# A nanobody against an XRE family transcriptional regulator

The nanobody covers a largely helical surface on an XRE family transcriptional regulator from Actinomycetota, where hydrophobic and polar side chains lie beside exposed backbone.

Target sequence: MRVASPRTRRDLATLGAHLAAARKIQDLTQQELAERAGITRGTLVRLEAGEGGPRLEALLAVARVLGFSGALVDAADPLRTEFGRLHAGRADRKRVR

Starting nanobody: QVQLVESGGGLVQAGGSLRLSCAASGYTDSIAWMGWFRQAPGKEREGVAAMNLIAGSTLYADSVKGRFTISRDKGKNTVYLQMDSLKPEDTATYYCAAQDDSSGYLAFDQWGQGTQVTVSS

The two are predicted to dock like this:
């Protein structure tokens, strides 16, 4: 990520802090969590610090080990909403234009 | 859909021990956490112990730390609560609960029917 808005930077910092808190609540070291998530400790350190550089895959792997990755995936599901379901046919198009 | 069935409750004297079991069946592939809650008459339900089935980490309420141990049967969706040094204040209905990975962190939304534990003086 080359440049992020102030809001995106704040969201990244908040998300990283929540991940660190969830890990510490479980008495997991960064090394232990990183190993179970299949990433380096350095990657986890950067993710918890709110840096935008870690891959999305790393975020999902960490969330999986912590036990809530499905919630992240489902938050993007348009079919969980009434208007998304009403317009679901639009999603089958190859292109918008 | 997940069904949780508790067993192992009963009457025991103070200082004694009991082991509770909870078997999960049905669609269990996405269960991320399992744990135990308890509710005494006239009180709110409280968390007792929980285990992350992916990471293996555990959480305990302060009131039971050192006396209760949550464990699991590897390869099965069964968790146990070993309760040692029981006190009359541990008397409650004990509920098994589970968090699916699509729920929020530690948001237990699947529940068993409960098993009674009574600790006499």
């Amino acid at each position: 990520m080359r440049v992020a808005s102030p809001r995106t930077r704040r969201d990244l910092a908040t998300l990283g802090a929540h991940l660190a808190a969830a890990r510490k609540i479980q008495d997991l070291t960064q090394q232990e969590l990183a190993e179970r998530a299949g990433i380096t400790r350095g990657t986890l350190v950067r993710l918890e610090a709110g840096e935008g550089g870690p891959r999305l895959e790393a975020l999902l792997a960490v969330a999986r080990v912590l036990g809530f990755s499905g919630a992240l995936v489902d938050a993007a599901d348009p079919l969980r909403t009434e208007f998304g379901r009403l317009h679901a046919g639009r999603a089958d198009r190859k292109r918008v234009r | 859909q997940v069904q949780l069935v508790e067993s192992g409750g009963g009457l025991v004297q103070a200082g004694g021990s009991l082991r509770l079991s909870c078997a999960a069946s049905g669609y269990t592939d996405s269960i991320a956490w399992m744990g135990w809650f308890r509710q005494a008459p006239g009180k709110e339900r409280e968390g007792v112990a929980a285990m992350n089935l992916i990471a293996g980490s555990t959480l305990y309420a302060d009131s039971v730390k050192g006396r209760f141990t949550i464990s699991r049967d590897k390869g099965k969706n069964t968790v146990y609560l070993q309760m040692d040094s029981l006190k009359p204040e541990d008397t409650a209905t004990y509920y098994c609960a589970a968090q699916d990975d699509s729920s929020g962190y530690l948001a237990f939304d699947q529940w068993g029917q409960g098993t009674q534990v009574t600790v006499s003086s």

One side of the site includes target A22, I25, Q26, L28 and R36. The other runs from target R64 through the loop residue G67 to D74. Numbering is sequential along each chain and follows no antibody scheme, and every substitution is in the nanobody. All structures and binding effects are computed predictions, with no experiments behind them.

## CDR2 and CDR3 across the site

What happens when the starting design receives A55→W, L59→N, Q99→S and D100→Y?

Predicted binding is far weaker. Originally, the A55 backbone hydrogen-bonds to target R36, L59 rests against target I25, and Q99 bonds to the backbone of target G67, which D100 only grazes. The mutant cannot be placed reliably, and no single substitution can be blamed.

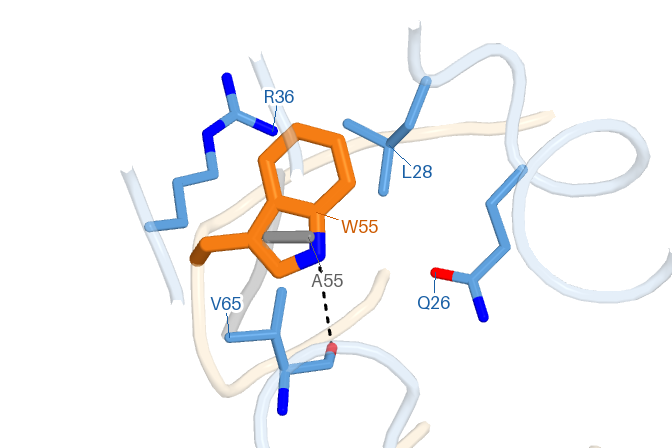
A55→W is shown near target Q26, R36 and V65, with the old side chain gray, the new one orange and the target blue. Here and below, any dashes link polar atoms that lie close in one sampled model; some don't hold up in repeat predictions, and the text doesn't count them.

How does N52→L in CDR2 fare?

It is predicted to be very damaging. N52 hydrogen-bonds to target Q26 and the backbone of target V65, linking both sides of the site. Leucine's similarly sized side chain can make neither bond, which probably explains why no convincing complex emerges.

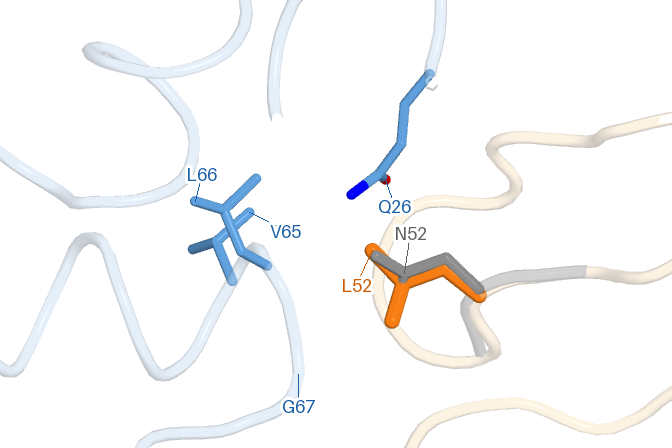
N52→L is overlaid on the earlier pose beside target Q26 and V65.

What comes of combining A55→L, S102→T, S103→R and Y105→L?

This mutant is a better predicted binder and becomes the best design so far. L55 keeps the backbone bond to target R36 and adds packing against target R36 and V65, while the neighboring I54 gains its own backbone bond to that arginine. T102 retains contact with target G70 and also reaches target D74.

Other changes look less favorable. S103 skimmed target F68 and A71, whereas R103 sits near the like charge of target R80. L105 still touches target A22 but loses tyrosine's contact with target F68 and its hydrogen bonds to target Q26 and the A22 backbone. The gains may outweigh these costs, but the four substitutions carry forward without individual credit.

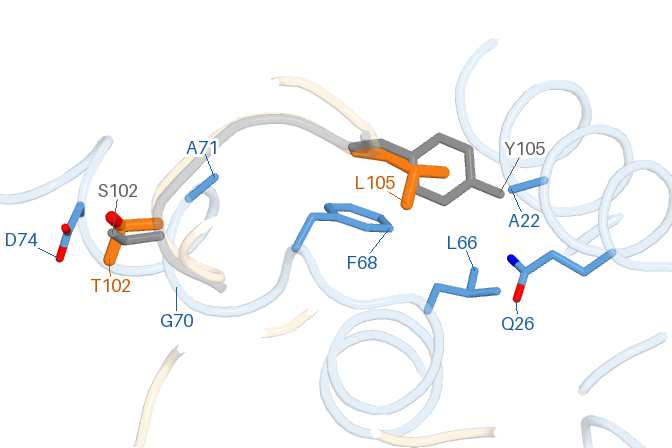
Y105→L and S102→T appear with target A22, Q26, F68, G70 and D74.

## Along the target stretch from R64 to D74

What does T102→V do in CDR3?

Predicted binding becomes much weaker, with no dependable pose. T102 lies against target G70 and D74. Valine has nearly the same shape but a methyl in place of the hydroxyl, suggesting that this spot beside an acidic residue prefers a polar group.

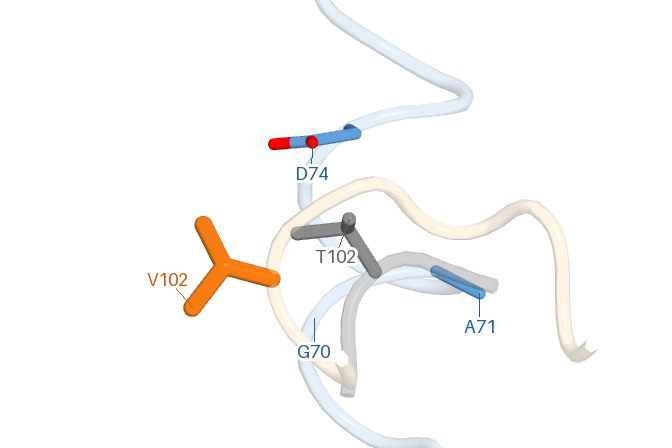
T102→V is superimposed on the earlier pose near target G70, A71 and D74.

And D101→Q, one position earlier?

It is predicted to be very harmful. The D101 backbone hydrogen-bonds to the backbones of target G70 and A71. Glutamine could in principle do the same, so these contacts do not explain why the mutant lacks a reliable pose.

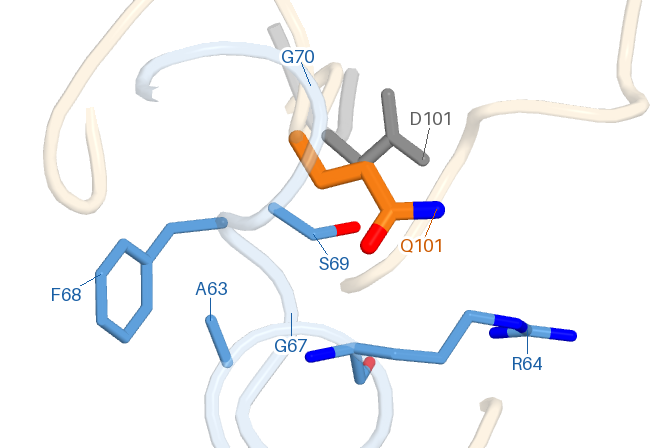
D101→Q is laid onto the earlier pose beside target G67, F68, S69 and G70.

What is the effect of L55→P in CDR2?

The mutant is a far poorer predicted binder, with uncertain placement. L55 packs against target R36 and V65 and bonds to that arginine through its backbone. Proline has less reach and restricts the backbone, so it may disturb both kinds of contact.

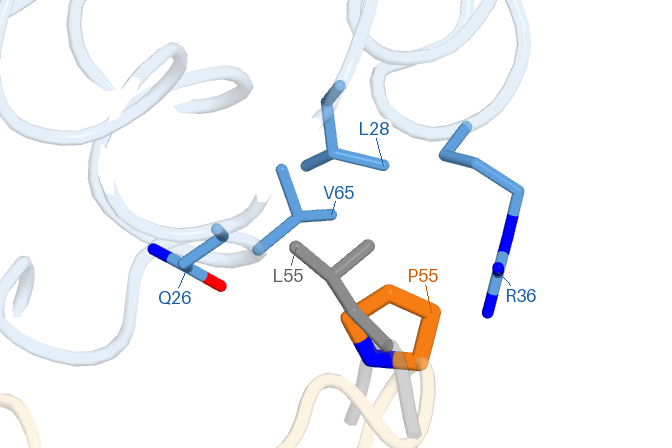
L55→P is overlaid on the earlier pose near target R36 and V65.

How does the design respond to D101→S?

Predicted binding is much weaker, and no trustworthy pose shows whether the backbone bonds to target G70 and A71 survive. Since short serine and longer glutamine both fare badly, aspartate's charge or its influence on loop shape may matter.

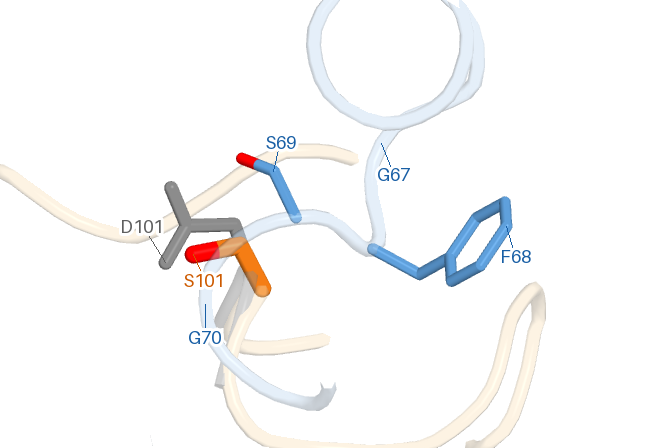
D101→S is shown with target G67, F68, S69 and G70.

What follows from I54→P?

The substitution is predicted to be highly damaging. I54 leans on target V65 while its backbone bonds to target R36. The mutant's contacts are uncertain, but proline may bend CDR2 away from that arrangement.

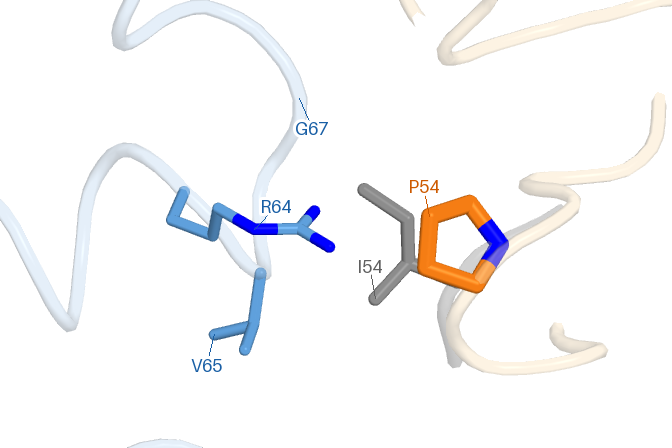
I54→P is superimposed on the earlier pose beside target R64, V65 and G67.

## Around target Q26 and its neighbors

How do W33→Y, L55→S, S57→H and T102→V perform together?

They give a much poorer predicted binder with no settled pose. W33 in CDR1 lies against target Q26 and bonds to the backbone of target L66, while S57 both touches and hydrogen-bonds to that glutamine. These contacts and L55's packing are at risk, although T102→V was very harmful alone and could suffice.

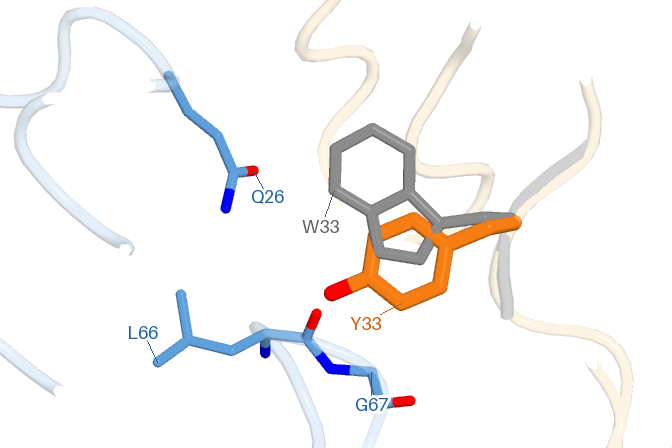
W33→Y is laid onto the earlier pose with target Q26, L66 and G67.

What about A32→S, S57→Q, R103→I and G104→W?

The set is predicted to be very harmful. Beforehand, A32 sits against target G67, S57 bonds to target Q26, and G104 brushes target F68 and A71. Larger residues at 57 and 104 might crowd the interface, outweighing any relief from removing a positive charge near target R80. Without a credible pose, this remains conjecture.

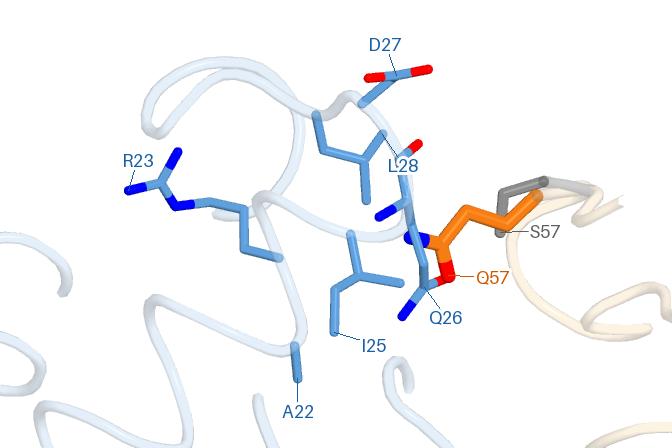
S57→Q is overlaid on the earlier pose near target I25, Q26 and L28.

Where do I54→Y, L55→E, S57→A and D101→Y lead?

Predicted binding is far weaker, and the new contacts cannot be assigned. Alanine lacks the hydroxyl that S57 offers target Q26, both CDR2 residues resting on target V65 change, and the already sensitive D101 is replaced. Any of these could contribute.

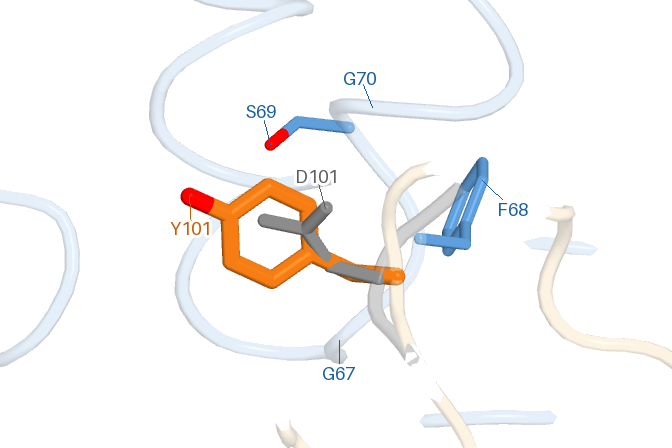
D101→Y is superimposed on the earlier pose beside target G67, F68, S69 and G70.

What does L105→F change in CDR3?

It is predicted to be advantageous and joins the best design so far. Leucine packed only against target A22, whereas phenylalanine reaches target A22, I25, Q26 and F68. Its broad ring probably covers this mostly hydrophobic patch more fully. Nanobody R103 also no longer lies close to target R80, which may help.

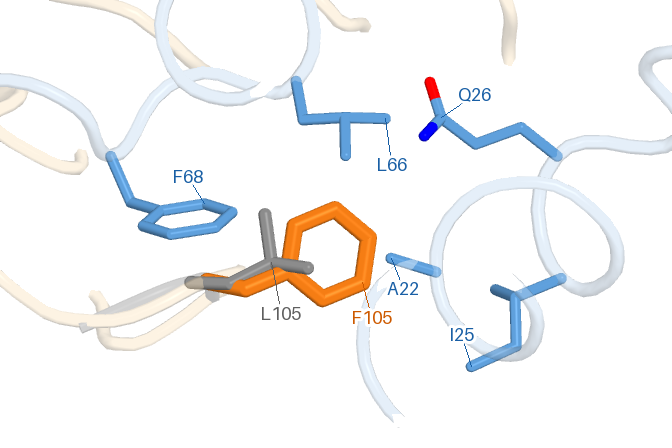
L105→F appears among target A22, I25, Q26 and F68.

## The CDR2 side of the interface

How does L55→E fare on its own?

The mutant is a far poorer predicted binder. E55 still packs against target R36 and V65, and it gains a salt bridge to that arginine and a hydrogen bond to target Q26. However, nanobody positions 54 and 55 both lose their backbone bonds to target R36, and I54 loses its contact with target V65. An attractive charge pair apparently cannot repay the disruption around it.

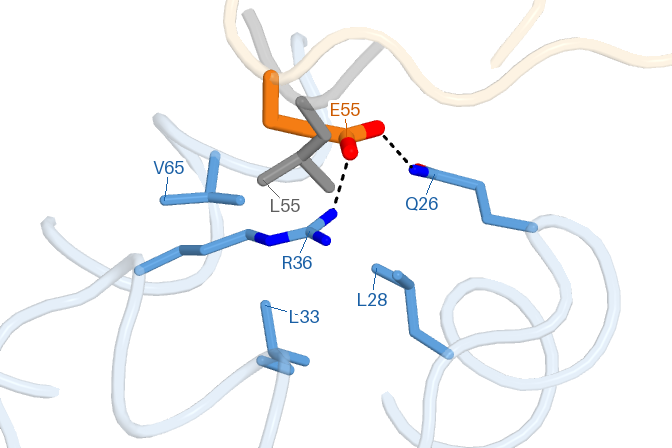
L55→E is shown with target Q26, R36 and V65.

What results from N52→E, I54→F, L55→G and D101→I?

Together they are predicted to be severely damaging, leaving no reliable complex. Glycine removes the side chain that covered target R36 and V65, and phenylalanine adds bulk next door. The amide of N52, which bonded to target Q26 and V65, is gone too, as is D101. Their separate effects cannot be resolved.

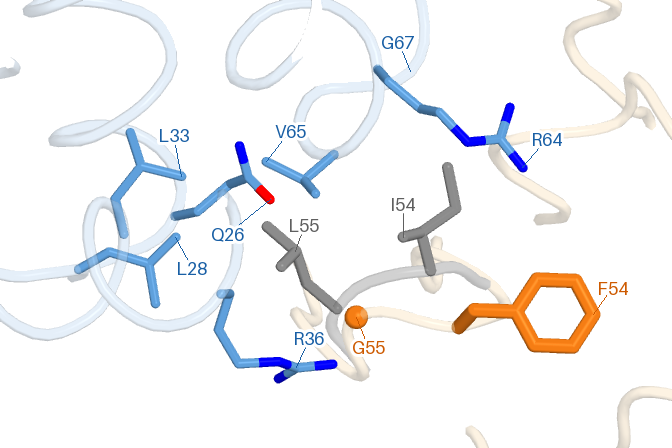
L55→G and I54→F are overlaid on the earlier pose near target R36, R64 and V65.

What happens with L59→G?

Predicted binding is much weaker, and the pose is uncertain. L59 makes a hydrophobic contact with target I25. Glycine has no side chain to supply it and may also loosen the nanobody's backbone.

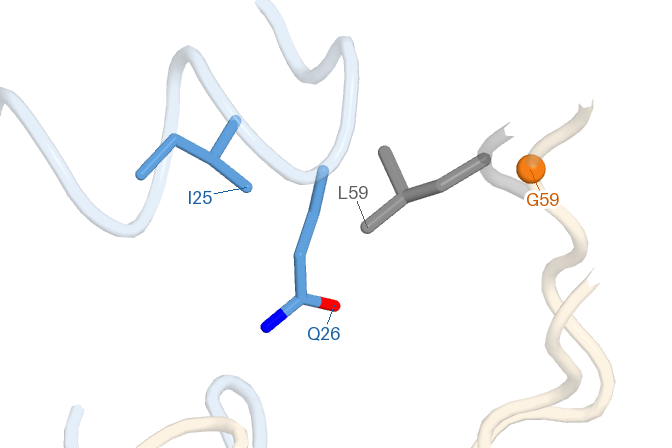
L59→G is shown beside target I25 and Q26.

How does S57→T compare with the best design so far?

It is predicted to be helpful and is carried forward. Threonine preserves serine's hydrogen bond and packing with target Q26 while adding contact with target L28. The likely benefit is an extra methyl group gained without sacrificing the hydroxyl.

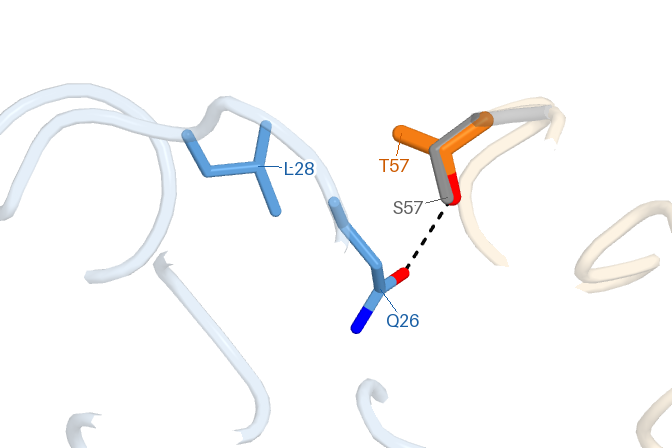
S57→T appears with target Q26 and L28.

## CDR3 beside target G70 and D74

What is the effect of T102→S?

It is predicted to be tolerated, with essentially no change, and the best design so far keeps threonine. T102 rests against target G70 and D74, while serine only grazes target G70, A71 and D74. Set beside the valine result, this suggests that the hydroxyl matters more than the packing.

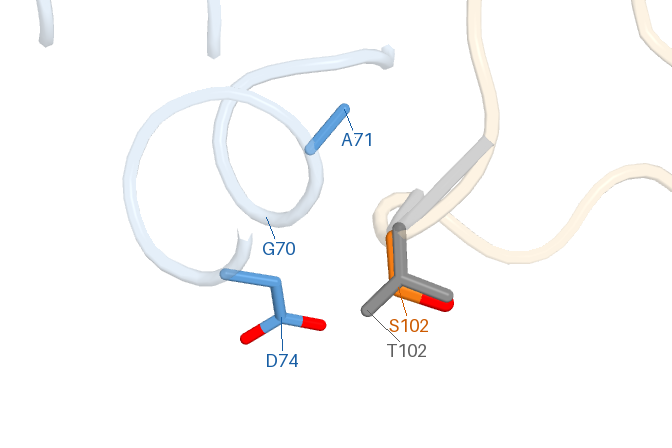
T102→S is shown near target G70, A71 and D74.

## The whole interface

The best design overall carries A55→L, S57→T, S102→T, S103→R and Y105→F. It is a far better predicted binder than the starting nanobody, with moderate confidence in its modelled interface.

Final nanobody: QVQLVESGGGLVQAGGSLRLSCAASGYTDSIAWMGWFRQAPGKEREGVAAMNLILGTTLYADSVKGRFTISRDKGKNTVYLQMDSLKPEDTATYYCAAQDDTRGFLAFDQWGQGTQVTVSS

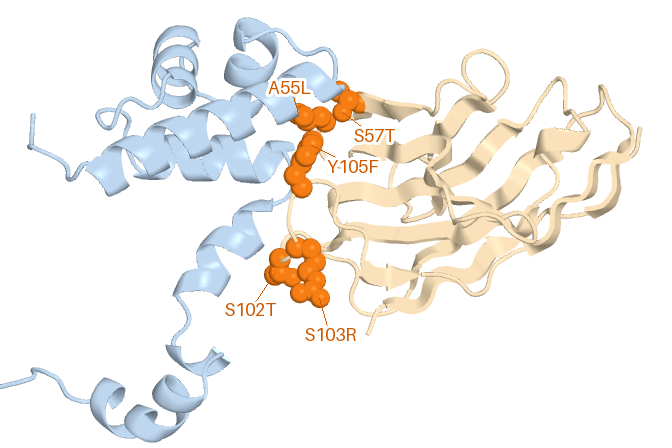
The final complex shows the target in pale blue and the nanobody in pale orange, with side chains that differ from the start as orange spheres.

The predictions favor a binder that surrounds target Q26 and hydrogen-bonds to the exposed backbone between target V65 and A71. Nanobody W33 and N52 do both, and Q99 and D101 add backbone bonds, although W33 and Q99 are never varied alone. Position 52 appears to need its amide and position 101 its aspartate. Small hydroxyl-bearing residues suit 57 and 102, with threonine preferred at 57 and either serine or threonine at 102.

Around this polar center, the predictions favor hydrophobic side chains: I54 and L55 against target V65, L59 against target I25, and F105 against target A22 and Q26, the two contacts it retains in the final model. They disfavor proline at nanobody positions 54 or 55, glycine at 59, nonpolar look-alikes at 52 or 102, and a glutamate at 55 that gains a salt bridge at the expense of CDR2's backbone bonds to target R36.